Interviewer: What is the target, and where does the binder sit?

Designer: The target is a Holliday junction resolvase, an enzyme that cuts four-way DNA junctions. The site is mostly helical, with a neighbouring loop and a little strand, and a 77-residue minibinder lays its own strands across it. All structures and rankings here are computed predictions, not measurements.

Interviewer: The target sequence is: MDSVTITIPGAAMGKGRPRIGKTRSGQAIAFTPKPTKTREGVVASLAMDAMGSRDPFSGPVEMVLSAVLPIPKSWPKKRQAAALSGEERPTTKPDLDNIAKLIWDGLNSIVYSDDKQIVRLTADKRYGVNPVTVVTVREIARAP

The binder starts as: MLEVFLLNEFPINDDITIYEFLVAGRVYFALLKRSGILKNLYKFEGRARPVSDEVYESIKAWFEERGHKVTVVYNKQ

Predicted complex (target, then binder):
Amino acid sequence: MDSVTITIPGAAMGKGRPRIGKTRSGQAIAFTPKPTKTREGVVASLAMDAMGSRDPFSGPVEMVLSAVLPIPKSWPKKRQAAALSGEERPTTKPDLDNIAKLIWDGLNSIVYSDDKQIVRLTADKRYGVNPVTVVTVREIARAP
Amino acid sequence: MLEVFLLNEFPINDDITIYEFLVAGRVYFALLKRSGILKNLYKFEGRARPVSDEVYESIKAWFEERGHKVTVVYNKQ
Repeated sequence: MDSVTITIPGAAMGKGRPRIGKTRSGQAIAFTPKPTKTREGVVASLAMDAMGSRDPFSGPVEMVLSAVLPIPKSWPKKRQAAALSGEERPTTKPDLDNIAKLIWDGLNSIVYSDDKQIVRLTADKRYGVNPVTVVTVREIARAP
Repeated sequence: MLEVFLLNEFPINDDITIYEFLVAGRVYFALLKRSGILKNLYKFEGRARPVSDEVYESIKAWFEERGHKVTVVYNKQ
């Protein structure tokens, strides 16, 4: 069965509420991307490159998602070490389900037609030195 | 040629940089490899959309004005 892995640098983001602002040219908000929309676009671009010439997966898939969040520099050295070792895990925003939702939207129509094709999700978030999100989507054999 | 505004530039690794552009009120993404641009993407409603020839040529010109050699560009759904 086929699979694809997408590595997305930077701290993970989750879906959030719309915000209003202006572009550098002063154009109205309808054309100003929210940071989450920008992140979705980056995910989509990386997904297109990773898929190459392949059509979207047509059947059930599983997703493995690993999000590495930055260790706050303001923390005491002992706490930073605990974060690095995994003794302390992130329990603040972004929420893991919202991180997954952003990823799902970024991969729609590229890796699969619709995120309802995801029948198994394994996801975690942890602290680390280099913020990154790694997503693997793998085709699952169908039962006869 | 349409006017192209750079919104963001994301260096991903030593081969890939992703650019976010505003062109005629719509947002586009271009992925530039060391060898050229792969694909432009409009992402406003969560769907990838084809890029018109006029937008494609405008973005290509933007890169060329800044010294990039754009040799291959795919504009796929």

What touches what at the outset?

Designer: Binder Phe10, Ile12, Ile18 and Phe29 cover the target helix from Thr38 to Leu46. Binder Glu20 hydrogen-bonds to target Thr38, and binder Lys33 forms a salt bridge with target Asp49. Each step mutates the parent sequence, meaning the best binder so far.

Interviewer: How does K43R fare?

Designer: It ranks about the same, so the parent sequence stays. The mutation keeps a positive charge in this binder loop, and neither lysine nor arginine holds a steady contact with the target.

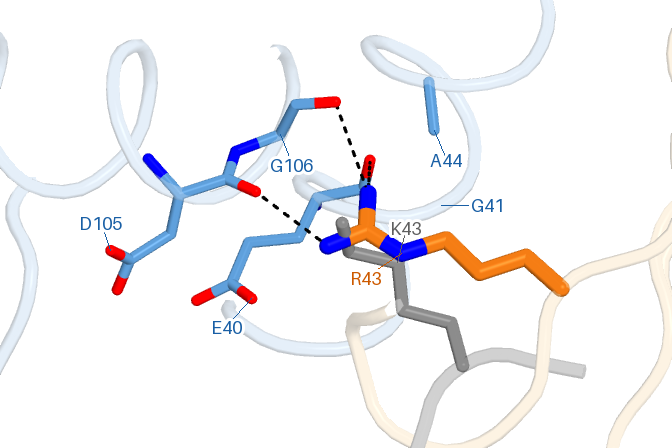
K43R near target Glu40, Asp105 and Gly106, with the old side chain gray, the new one orange and target residues blue. In every panel, a dashed line is a polar contact in that particular model; only those that persist from model to model count as bonds in the text.

Interviewer: What about G25M?

Designer: That ranks far lower. Binder Gly25 sits in a loop without lasting target contact, yet the methionine variant cannot be placed reliably. Glycine allows backbone angles that other residues resist, so the loop's shape may be what suffers.

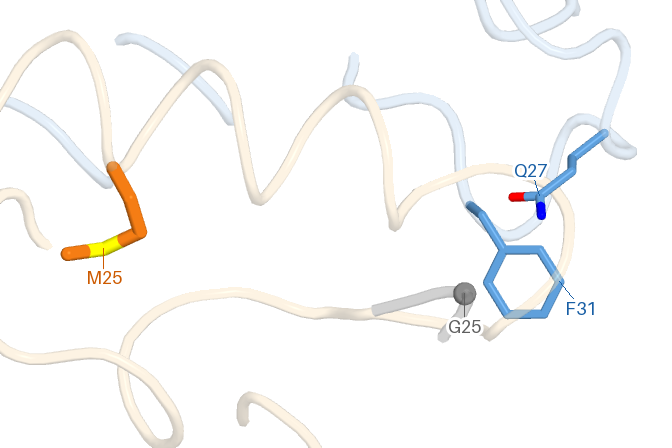
G25M laid onto the earlier design's pose, with target Gln27 and Phe31.

Interviewer: And E20F?

Designer: Far lower, with no dependable pose. Binder Glu20, on the second strand, both rests against target Thr38 and hydrogen-bonds to it. Phenylalanine adds bulk and has no side-chain oxygen to accept that bond, which plausibly explains the drop.

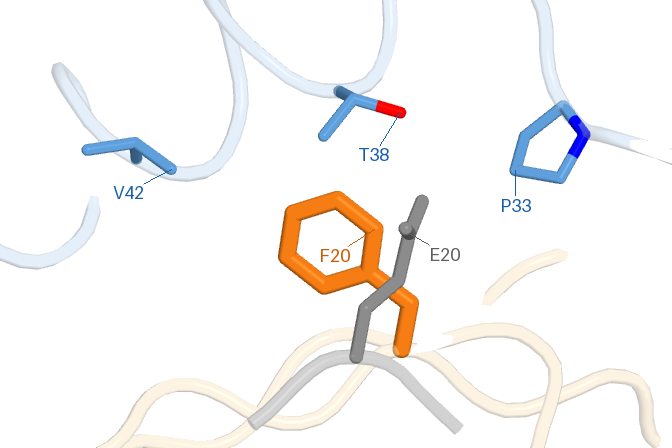
E20F with target Pro33, Thr38 and Val42.

Interviewer: What happens with F29L?

Designer: It ranks lower. On the binder's third strand, Phe29 lies against target Thr38 and Gly41, whereas leucine reaches only Gly41. The pose shifts, and binder Phe44 meets target Lys37. A glycine leaves an open patch on a helix, which a broad ring probably covers better.

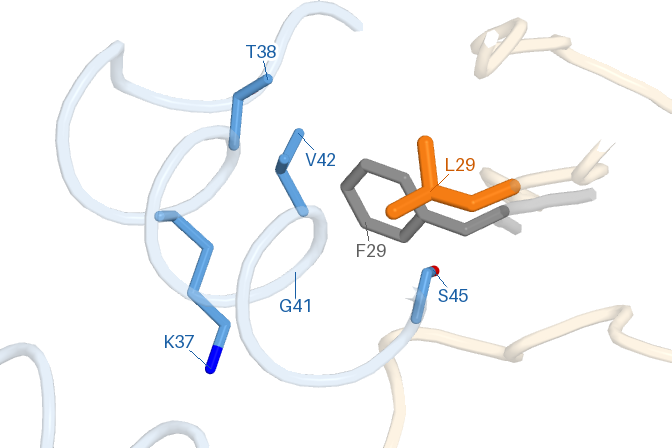
F29L with target Lys37, Thr38 and Gly41.

Interviewer: And F29S, at the same position?

Designer: Serine ranks far lower, and the binder's placement becomes uncertain. Small and polar, it presumably replaces even less of the ring's packing on target Thr38 and Gly41 than leucine does. Binder Phe29 stays.

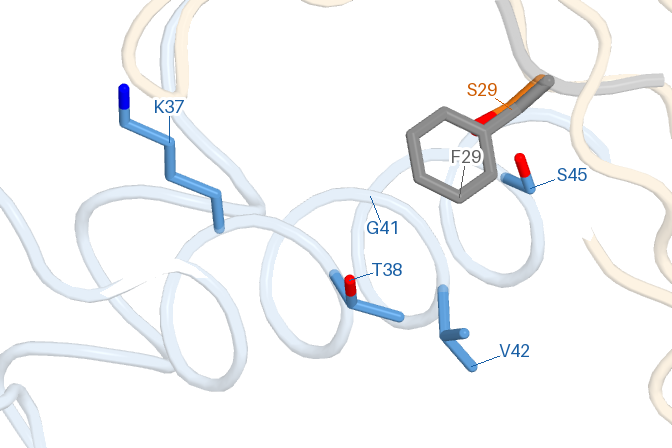
F29S with target Thr38, Gly41 and Val42.

Interviewer: Where does L41I land?

Designer: About level with the parent sequence, and it is not kept. The mutation moves a hydrophobic branch closer to the backbone of the binder's fourth strand, but neither side chain engages the target consistently.

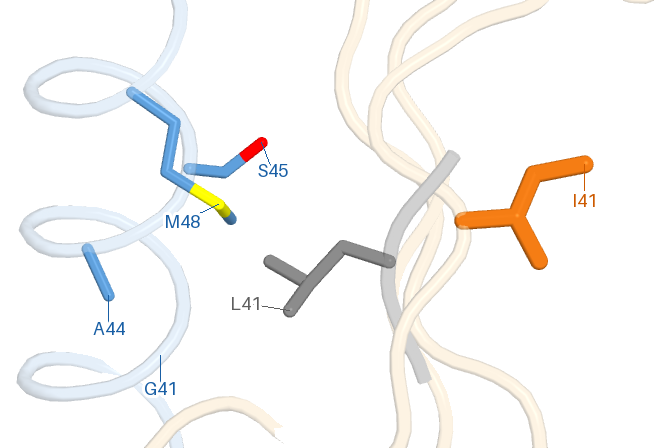
L41I with target Ala44, Ser45 and Met48.

Interviewer: What does I18M do?

Designer: It sends the design far lower. Ile18, on the binder's second strand, nestles against target Val42, Ser45 and Leu46, while methionine yields no convincing pose. Both are hydrophobic, so shape probably matters: isoleucine is branched and suits strands, and methionine is longer and more flexible.

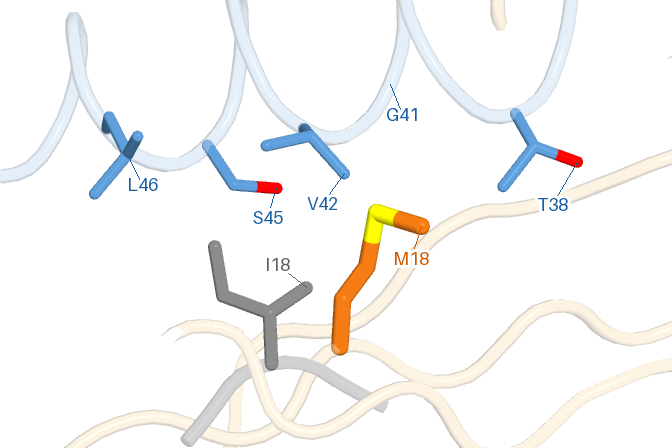
I18M with target Val42, Ser45 and Leu46.

Interviewer: How about K39P?

Designer: The rank is essentially unchanged. Neither residue keeps hold of the target from this spot on the fourth strand. Elsewhere, binder Ala48 gains contact with target Ile110, to no evident benefit, and the lysine remains.

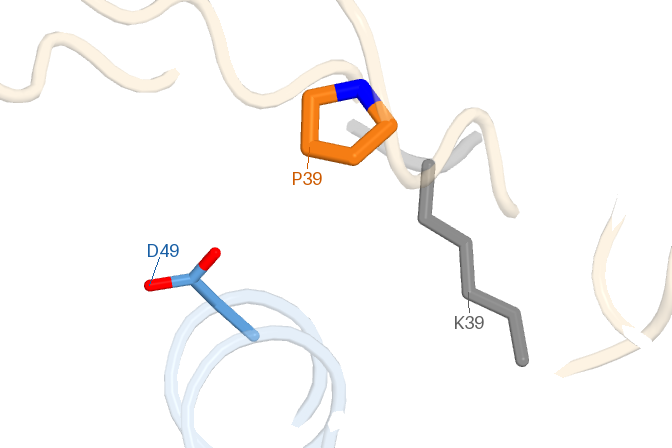
K39P with target Asp49, the old binder laid onto the new pose.

Interviewer: And L22M?

Designer: It ranks about the same. Binder Leu22, on the second strand, only grazes target Phe31, and methionine settles against it. Sulfur often sits well beside aromatic rings, but this peripheral contact seems to add little, and the mutation is dropped.

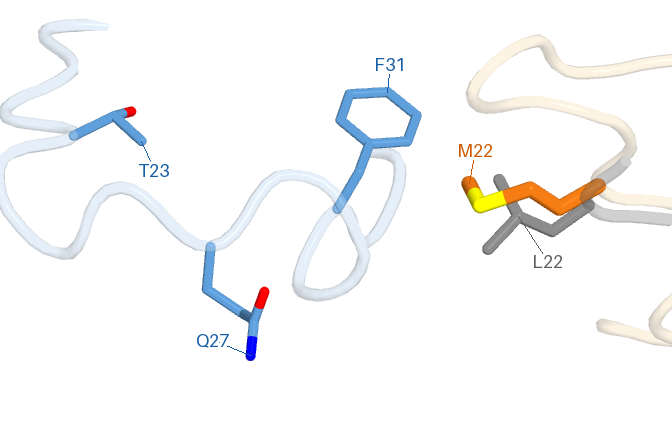
L22M with target Thr23, Gln27 and Phe31.

Interviewer: What comes of A48T?

Designer: Roughly a tie, leaving the parent sequence in place. In a binder loop, Ala48 brushes target Met48, whereas the larger threonine leans on target Ile110. Binder Leu41 also meets target Ser45, so added contacts need not raise the rank.

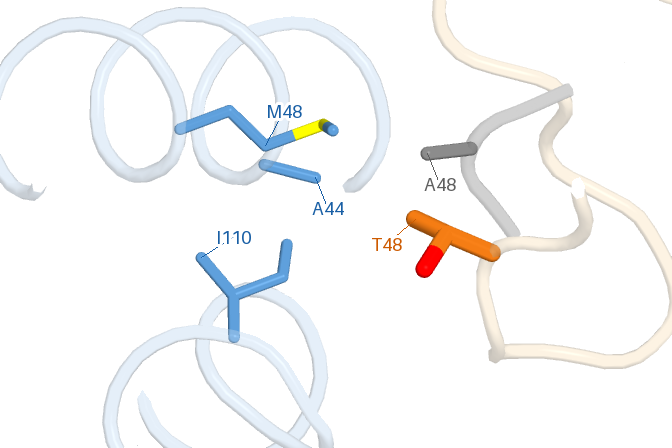
A48T with target Ala44, Met48 and Ile110.

Interviewer: How does E20L compare?

Designer: It ranks far lower and has no trustworthy pose. Leucine is nearer glutamate's size than phenylalanine is, but equally unable to hydrogen-bond to target Thr38. Together, the two mutations suggest that lost polarity matters more than added bulk.

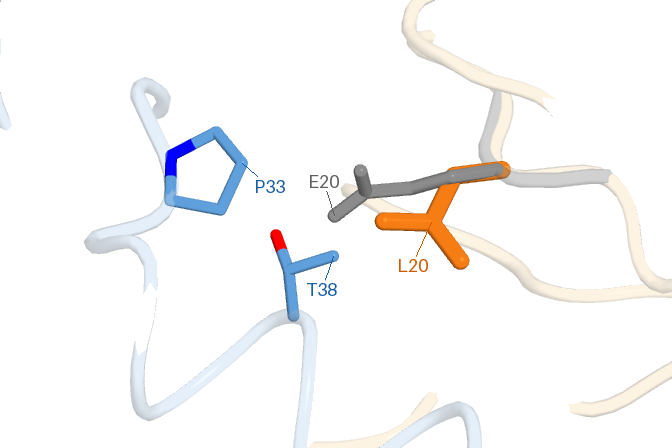
E20L laid onto the earlier design's pose, with target Pro33 and Thr38.

Interviewer: What about G46I?

Designer: Far lower. Binder Gly46 lies in a loop that skims target Lys37 and Asp105, and with isoleucine no clear arrangement emerges. Such faint contacts hardly explain the loss, though a branched side chain may strain the loop.

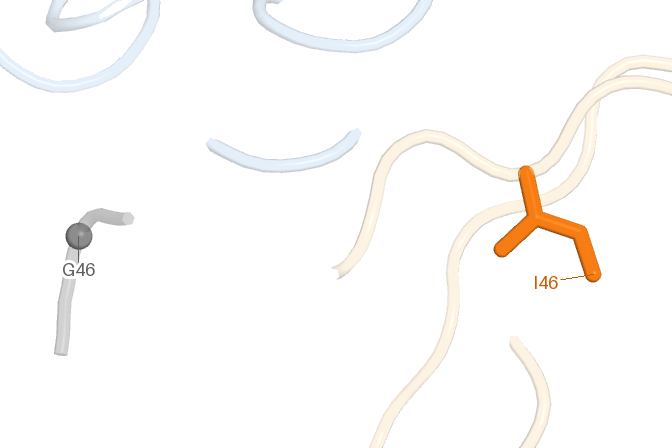
G46I laid onto the earlier design's pose, with no target residue close enough to draw.

Interviewer: And M1P?

Designer: It ranks higher and becomes the parent sequence. Neither methionine nor the more rigid proline makes steady target contact from the binder's N-terminus, so the contacts do not explain the gain.

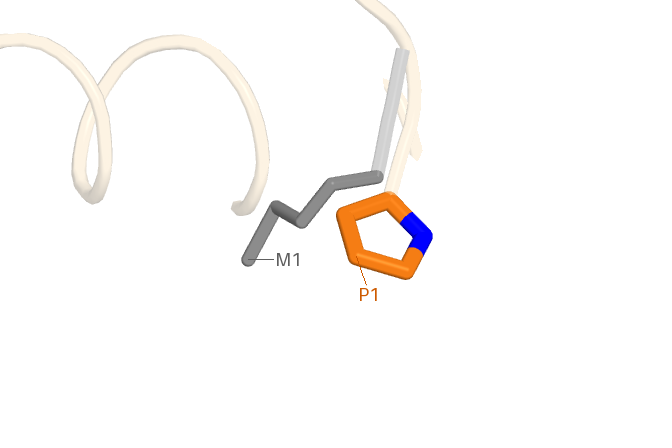
M1P, with no target residue close enough to draw.

Interviewer: What does T17R do on that background?

Designer: The design ranks lower, so threonine stays. Neither residue has a persistent target contact from this second-strand position. Threonine favors strands and might help hold neighbouring binder Ile18 in place, but that is conjecture.

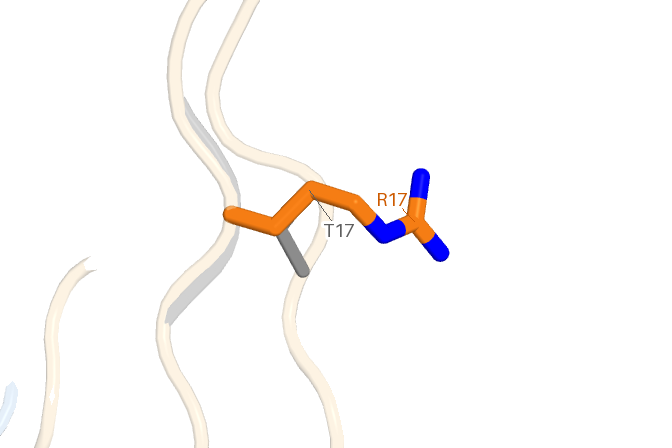
T17R, with no target residue near enough to show.

Interviewer: How does N40I fare?

Designer: It ranks higher and joins Pro1 in the parent sequence. Asn40, on the binder's fourth strand, hydrogen-bonds to the backbone of target Ser45 and lies against target Met48. Isoleucine gives up that bond and scarcely reaches Met48.

The pose shifts, and binder Tyr42 loses its hydrogen bonds to the backbone of target Gly41 and Ser45, along with its packing on Ser45. In exchange, binder Leu31, Lys39 and Leu41 gain packing against target Leu46, Met48 and Ala44, respectively. The benefit may come from this reseating, since isoleucine itself touches so little.

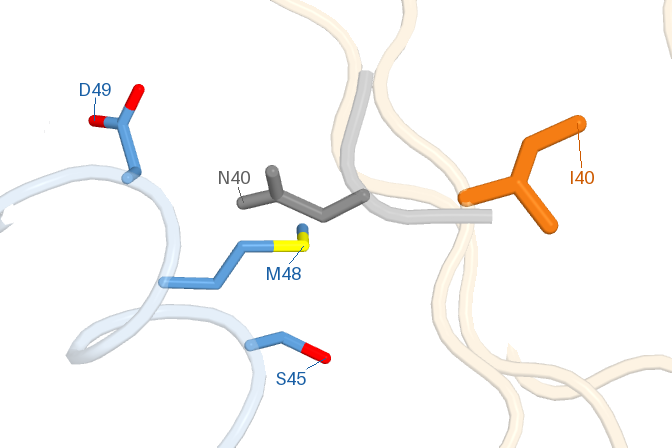
N40I with target Ser45, Met48 and Asp49.

Interviewer: And I12N?

Designer: It ranks far lower and is discarded. Ile12, on the binder's first strand, fits against target Pro9 and Leu46, while the asparagine variant has no reliable placement. A polar amide is probably a poor partner for those nonpolar side chains.

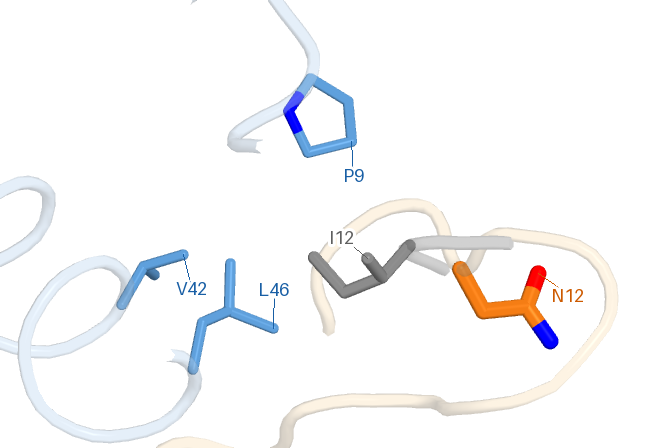
I12N laid onto the earlier design's pose, with target Pro9, Val42 and Leu46.

Interviewer: Which design is best overall?

Designer: The one carrying M1P and N40I, which ranks far higher than the start and has a confidently predicted interface. Its sequence is: PLEVFLLNEFPINDDITIYEFLVAGRVYFALLKRSGILKILYKFEGRARPVSDEVYESIKAWFEERGHKVTVVYNKQ

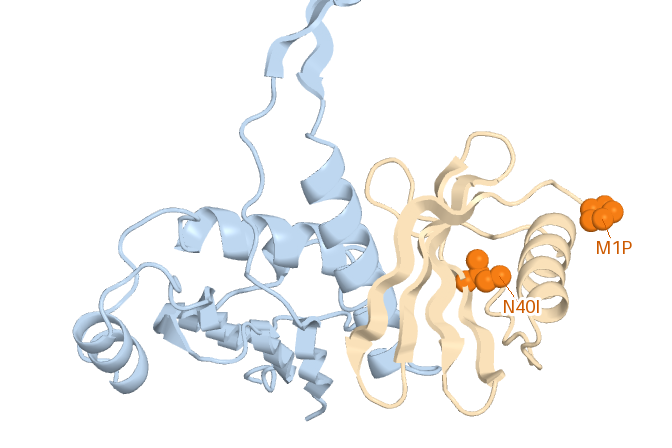
The whole final complex, with the target pale blue, the binder pale orange and the changed side chains, Pro1 and Ile40, as orange spheres.

Interviewer: So what does this target want from a binder?

Designer: The predictions favor a well-fitted hydrophobic face on the target helix. That means branched binder Ile12 against target Pro9 and Leu46, binder Ile18 against target Val42, Ser45 and Leu46, and the ring of binder Phe29 over target Thr38 and Gly41. They also favor a hydrogen-bonding partner for target Thr38, supplied by binder Glu20. The packing of binder Phe10 and the salt bridge from binder Lys33 persist, though no step tests them.

The favored design has Pro1 and Ile40, and in its pose binder Lys39 pairs with target Asp49, while binder Leu41 covers target Ala44, Met48 and Ile110. Binder Lys43 hydrogen-bonds to the backbone of target Asp105, Gly106 and Asn108. The neutral mutations at these three binder positions precede the shift, so that tolerance may no longer hold.

The predictions disfavor hydrophobic replacements for binder Glu20, smaller side chains at Phe29, methionine at Ile18, a polar amide at Ile12, arginine at Thr17, and bulky residues in place of the loop glycines, Gly25 and Gly46.